The target is the copper chaperone CopZ from Chitinophaga.

Target sequence: MIGIFRTNINTTQDKINVLEAISASFNVATCSIDMEDCDKVLRIVAQTQPIEETAVIKLVQHMGYQCTVLE

Starting minibinder: EEKIEIDVEEVEEFLDEDVLEAFRAAYEQSGGLSRKEMRYFARYFKRKLKNGKLSEEQKEKLKKIYNKFKKALQ

Predicted starting complex, target first:
């Protein structure tokens, strides 16, 4: 399973900042944001163990963006 | 969790590298995709069909993949 989150991140600089923060805070194999998607979907693949969804949400919300699990 | 059978090599051609890694992680680790994963990837494929610079042969291949996802989500 991968982490898939709905966000409102809408600029390239904000994407870069968020992805850097996630990479610094979690052990990720990859993370990216689908800027073409209407929900600006954040995709996270953990390196070893699944990343806690609540921790990701809190980090992104602390940076000032909406973030929820994609349902 | 509902599974679909797809050949990842068929799909790889249409996925950017980071998306491919996410797809492989979702599909291979769980033996299939969750419904939310299928919804997301179906949207991705539909967008590629609409906005991609694809040959007619590539469009035909990707439409078959998309239809598998759409059928599984019914």
């Amino acid at each position: 399973m991968i982490g898939i989150f709905r966000t409102n991140i809408n600029t390239t600089q904000d994407k870069i900042n968020v992805l850097e923060a996630i990479s610094a805070s979690f052990n990720v194999a990859t993370c990216s944001i689908d800027m073409e998607d209407c929900d600006k979907v954040l995709r996270i693949v953990a390196q070893t163990q699944p990343i806690e969804e609540t921790a990701v949400i809190k980090l992104v919300q602390h940076m000032g963006y909406q973030c929820t699990v994609l349902e | 969790e509902e599974k679909i059978e797809i050949d990842v090599e068929e799909v790889e051609e249409f996925l950017d590298e980071d998306v491919l890694e996410a797809f492989r992680a979702a599909y291979e680790q769980s033996g299939g995709l969750s419904r939310k994963e299928m919804r997301y990837f179906a949207r991705y494929f539909k967008r590629k069909l609409k906005n991609g610079k694809l040959s007619e042969e590539q469009k035909e291949k990707l439409k078959k993949i998309y239809n598998k996802f759409k059928k599984a989500l019914q």

However plausible they look, all the structures and binding effects here are computed predictions, not measurements.

The first mutant changes R to K at position 39 of the binder, where the arginine just grazes the target's E71. Predicted binding is about the same. The lysine settles against E71, so either long, positive side chain seems acceptable. The starting design remains the parent, the sequence on which mutants are built until one beats it.

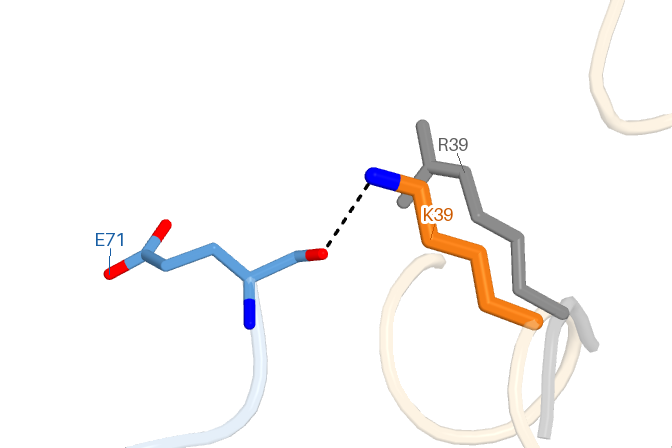
R to K at position 39 beside target E71, with the old side chain in gray, the new one in orange and the target in blue. Throughout, dashed lines are the polar contacts of just the one model drawn; the text counts only contacts that most of the models share.

Next come V to D at position 19 and F to P at position 41. V19 lightly brushes the target's R43, and F41 its I2. The pair is expected to reduce affinity sharply, and no reliable bound structure emerges. Proline probably disrupts the binder's third helix, though its effect can't be separated from the aspartate's.

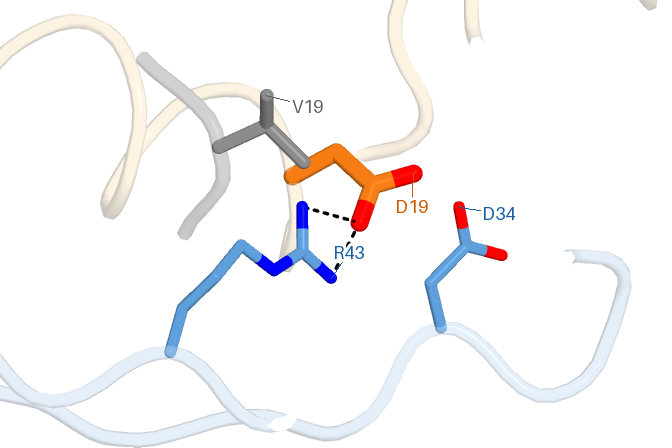
V to D at position 19, with target D34 and R43.

Changing R to M at position 47 replaces an arginine that forms salt bridges with the target's D34, E36 and D37. This mutant comes out far behind in the prediction, with no convincing placement on CopZ. Methionine is long but uncharged, and so is probably a poor partner for this acidic patch.

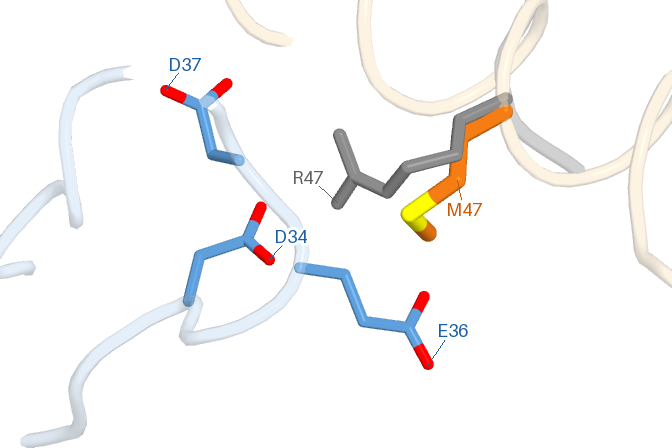
R to M at position 47, overlaid on the parent's pose, with target D34, E36 and D37.

Another mutant combines E to V at position 21 with E to K at position 37. E21 rests on the target's T30, while E37 lies against M1 and I4 and hydrogen-bonds to the backbone of I2. Expected affinity hardly moves, and the parent stays. V21 now meets the target's V45, and K37 keeps I4 while bonding to the backbone of L70. Other contacts come and go, so gains may simply offset losses.

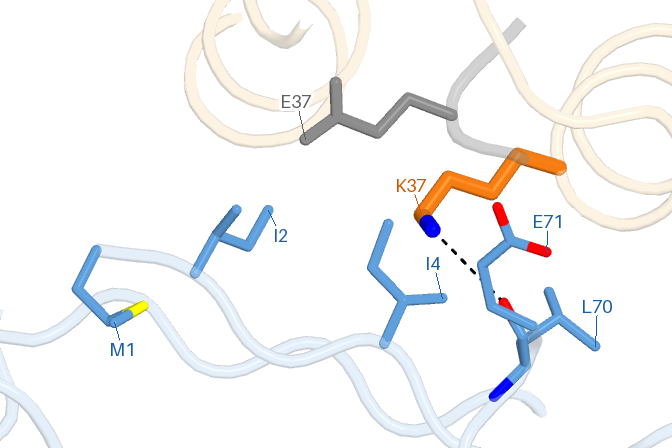
E to K at position 37, with target M1, I2, I4, L70 and E71.

S to T at position 30 arrives with R to M at position 43. S30 hydrogen-bonds to the backbone of the target's M1, and the binder's R43 makes salt bridges with the target's D37 and D39. By the model, the mutant is much less likely to bind, and its position is uncertain. The missing positive charge is a reasonable suspect, but the threonine may contribute.

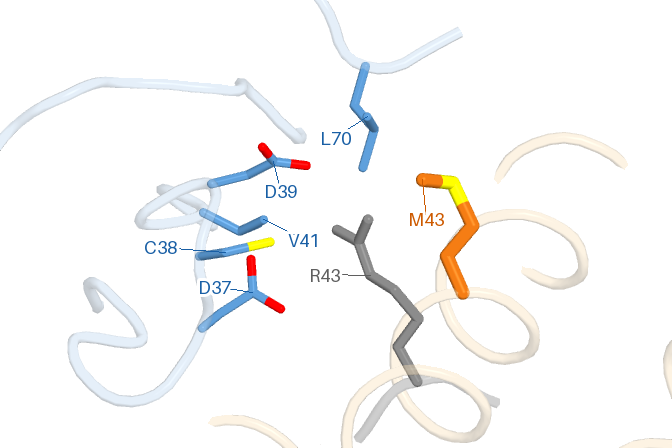
R to M at position 43, with target D37, C38, D39, V41 and L70.

In the third helix, F to K at position 41 is paired with Y to I at position 44. The old rings only skim the target's I2 and D34, respectively. Predicted binding is far weaker, with no dependable complex. Such faint contacts don't explain the drop; perhaps one or both rings support the binder's own fold.

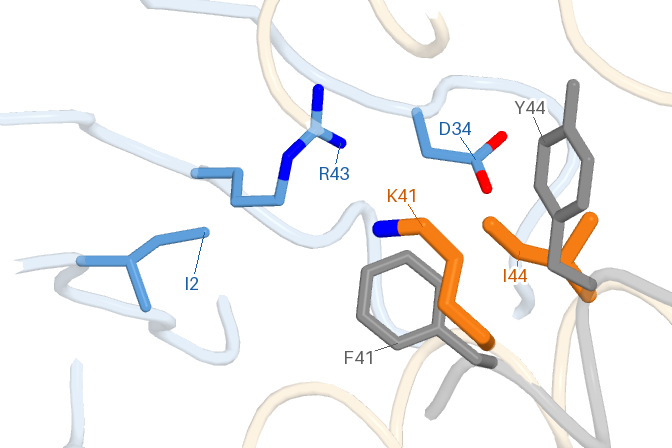
Y to I at position 44 and F to K at position 41, with target I2, D34 and R43.

D to Y at position 18 alters a second-helix residue that sits against the target's S32 and forms a salt bridge with its R43. The change is expected to reduce affinity greatly. There is no trustworthy structure to inspect, but a bulky ring may not fit where the small aspartate does.

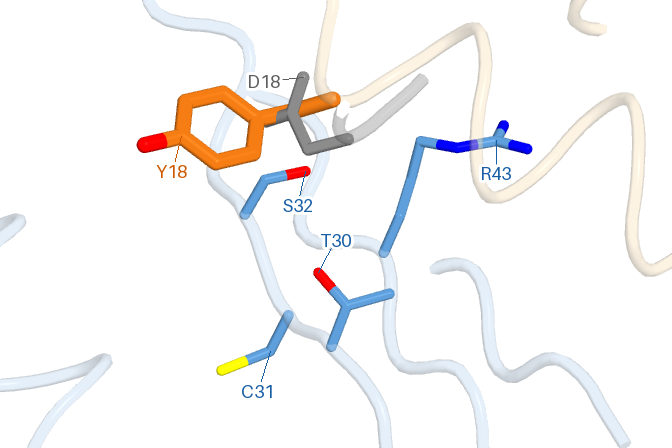
D to Y at position 18, with target T30, C31, S32 and R43.

The next mutant carries E to P at position 37 and Y to R at position 40. E37 contacts the target's M1, I2 and I4. Y40 nestles among the target's D34, V41, R43 and L70, hydrogen-bonding to D34 and R43. The prediction puts this pair far behind and settles on no clear binding mode. Proline could distort the helix, and arginine could be a poor substitute for the ring; either might be enough.

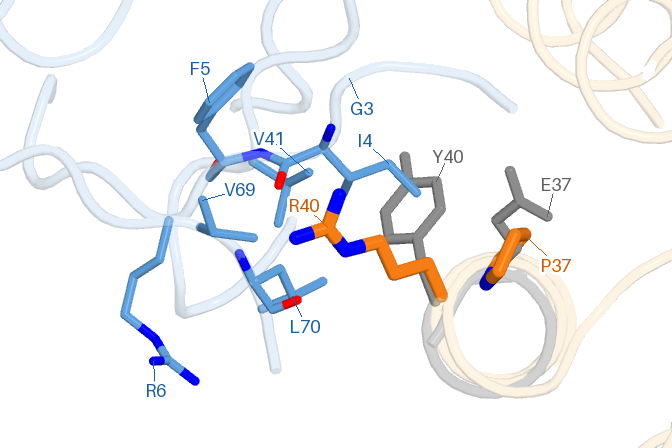
Y to R at position 40 and E to P at position 37, overlaid on the parent's pose, with target residues including I4, R6, V41 and L70.

R to Q at position 47 revisits the arginine facing the target's D34, E36 and D37. Predicted binding is much weaker, and the binder can't be placed with confidence. Polar glutamine does no more to replace arginine than methionine does, which suggests that the charge itself matters.

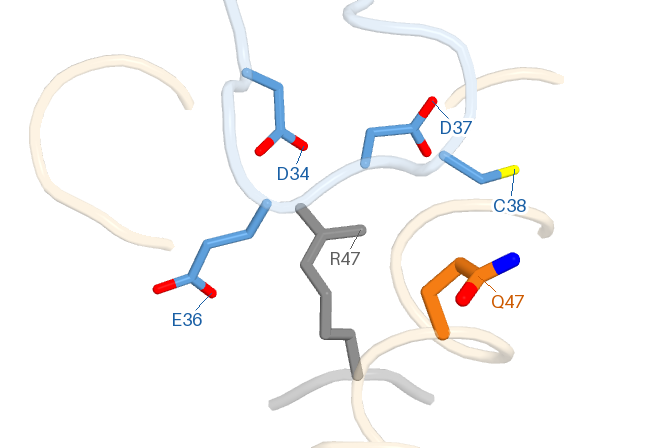
R to Q at position 47, with target D34, E36, D37 and C38.

Now E to F at position 37 joins R to H at position 43. The glutamate lies along the target's N-terminal residues, and the arginine pairs with its D37 and D39. This mutant is far less likely to bind, by the model, and its contacts are unresolved. Histidine is shorter and mostly neutral, so it probably can't keep those salt bridges, though the phenylalanine may also be at fault.

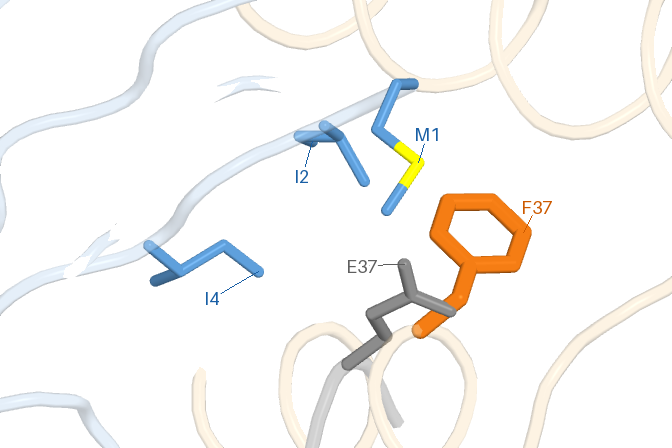
E to F at position 37, with target M1, I2 and I4.

Y to F at position 40 removes only a hydroxyl, the group that hydrogen-bonds to the target's D34 and R43. Expected affinity falls steeply, leaving no well-defined complex. Since the ring is still there, the likely lesson is that this site needs polar bonds as well as aromatic packing.

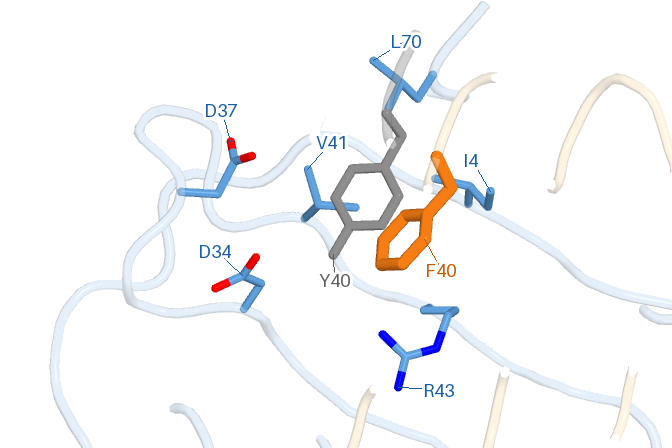
Y to F at position 40, with target I4, D34, D37, V41, R43 and L70.

Q to E at position 29 is tried with K to R at position 36. Q29 scarcely reaches the target's M1, and K36 forms a salt bridge with its E53. The mutant comes out ahead in the prediction and becomes the parent. E29 hydrogen-bonds to the backbone of M1, although the binder's S34 loses touch with that residue. R36 keeps the salt bridge and also leans on the target's V69 and L70. A better hold on either end of the target chain could explain the gain.

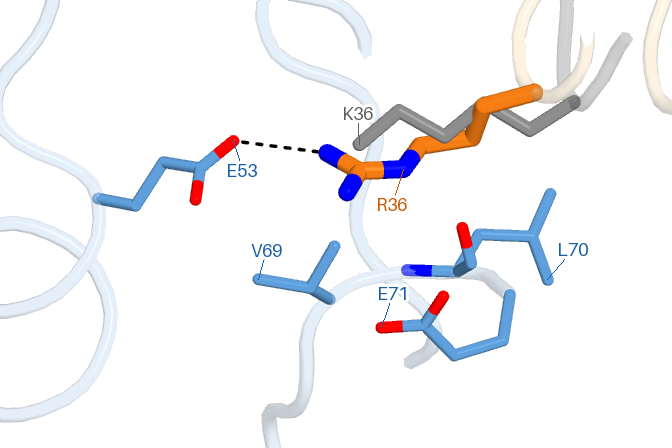
K to R at position 36, with target E53, V69, L70 and E71.

On this new parent, V to A at position 19 trims a side chain in marginal contact with the target's R43. Predicted binding is much stronger, and the change is carried forward. A19 itself still hardly touches that arginine, but the binder's A22 now packs against it, while D18 loses its salt bridge to it. The smaller residue may let the second helix sit more snugly on the target's strands.

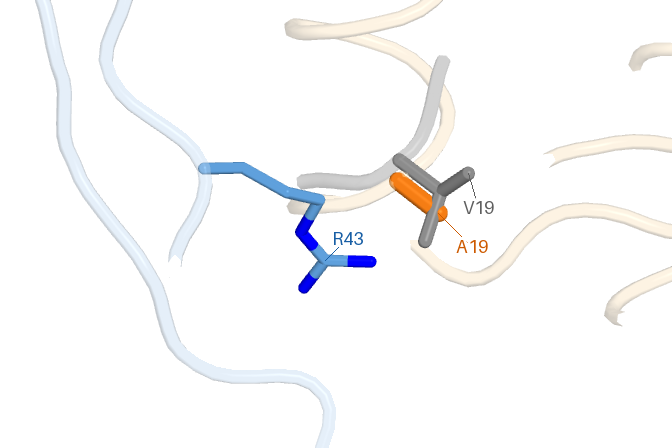
V to A at position 19, with target R43.

R to Y at position 43 replaces the binder arginine that bridges to the target's D37 and D39, and that in this parent also lies near the target's positive R6. The mutant lands far behind in the prediction, without a credible docked structure. Losing the salt bridges apparently costs more than any relief from repulsion returns.

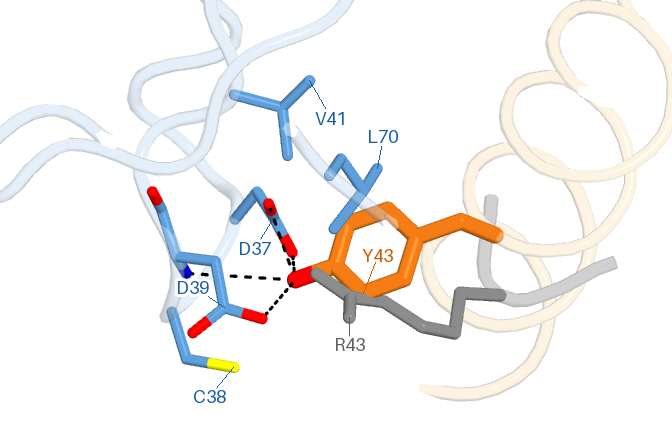
R to Y at position 43, with target D37, C38, D39, V41 and L70.

D to Q at position 18 comes with R to H at position 43. D18 now just rests on the target's S32, while the arginine engages its D37 and D39. Together the changes are expected to reduce affinity severely, and the bound arrangement is unclear. Glutamine's share is unknown, but the result fits the other mutants that lack arginine at position 43.

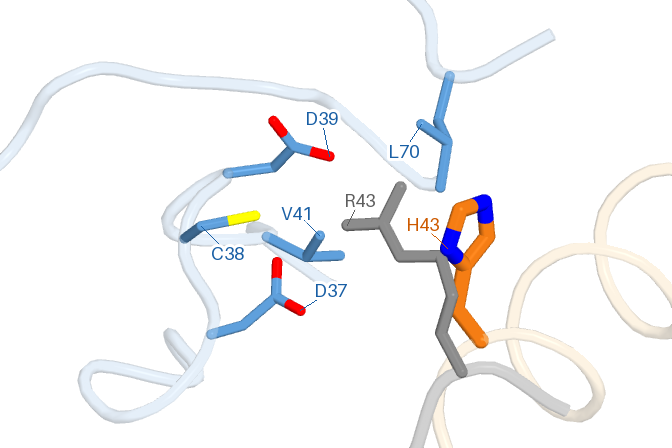
R to H at position 43, with target D37, C38, D39, V41 and L70.

I to L at position 4 and E to K at position 5 alter loop residues that have no lasting contact with CopZ. Predicted binding is essentially unchanged, so neither is kept. Elsewhere, the binder's K48 gains a salt bridge to the target's E36, and R39 loses a hydrogen bond to the target's E71. These shifts may cancel.

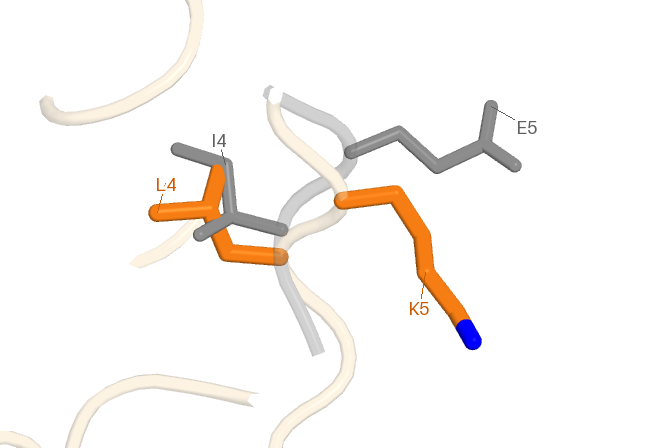
I to L at position 4 and E to K at position 5, with no target residue near enough to draw.

R to K at position 39 returns, alongside K to R at position 71. In this parent R39 lies against the target's E71 and bonds to its backbone, while the binder's K71 has no stable partner on the target. The mutant comes out level in the prediction, and the parent stands. K39 only grazes E71 and R71 stays unengaged, suggesting that the backbone bond is dispensable.

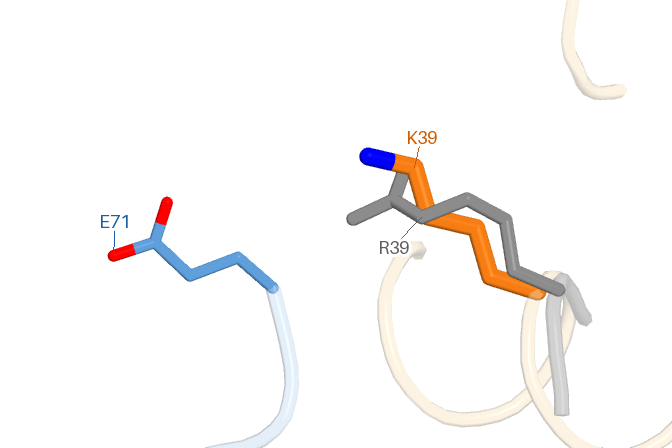
R to K at position 39, with target E71.

E to D at position 21 shortens a side chain that hydrogen-bonds to the target's T30. By the model, binding is about as likely as before, and the change is not adopted. D21 merely brushes the target's T30 and V45, so this hydrogen bond also seems to add little.

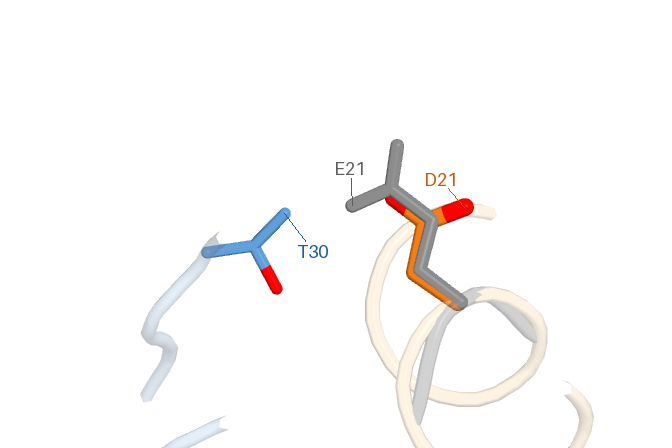
E to D at position 21, with target T30.

The best design overall carries Q to E at position 29, K to R at position 36 and V to A at position 19. Its predicted binding is far stronger than the starting design's, and its interface is modelled with confidence.

Final sequence: EEKIEIDVEEVEEFLDEDALEAFRAAYEESGGLSRREMRYFARYFKRKLKNGKLSEEQKEKLKKIYNKFKKALQ

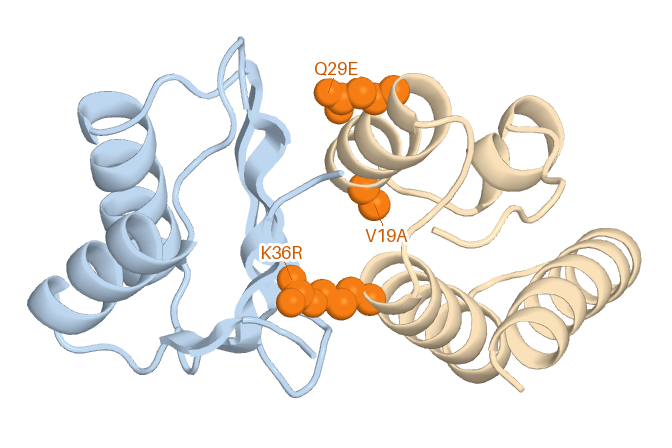
The final complex, with the target in pale blue, the binder in pale orange and the side chains that differ from the start as orange spheres.

Against this CopZ, the predictions favor a binder whose third helix brings positive charge to the target's acidic stretch from D34 to D39. That means arginines at binder positions 43 and 47, together with a tyrosine at 40 whose hydroxyl reaches the target's D34 and R43. On the second helix they favor a small residue at 19, with the alanines at 22, 25 and 26 lying against the target's R43, V45 and I2. Glutamate at 29 and arginine at 36, tested only as a pair, are favored where the binder meets the ends of the target chain.

Binder positions 4, 5, 21, 39 and 71 tolerate the substitutions tried, and 37 accepts lysine alongside valine at 21. The predictions argue against neutral residues at 43 or 47, removing the hydroxyl at 40 and placing a bulky ring at 18. With less certainty, because these changes come in pairs, they also disfavor proline in the third helix and replacing the aromatic residues at 41 and 44.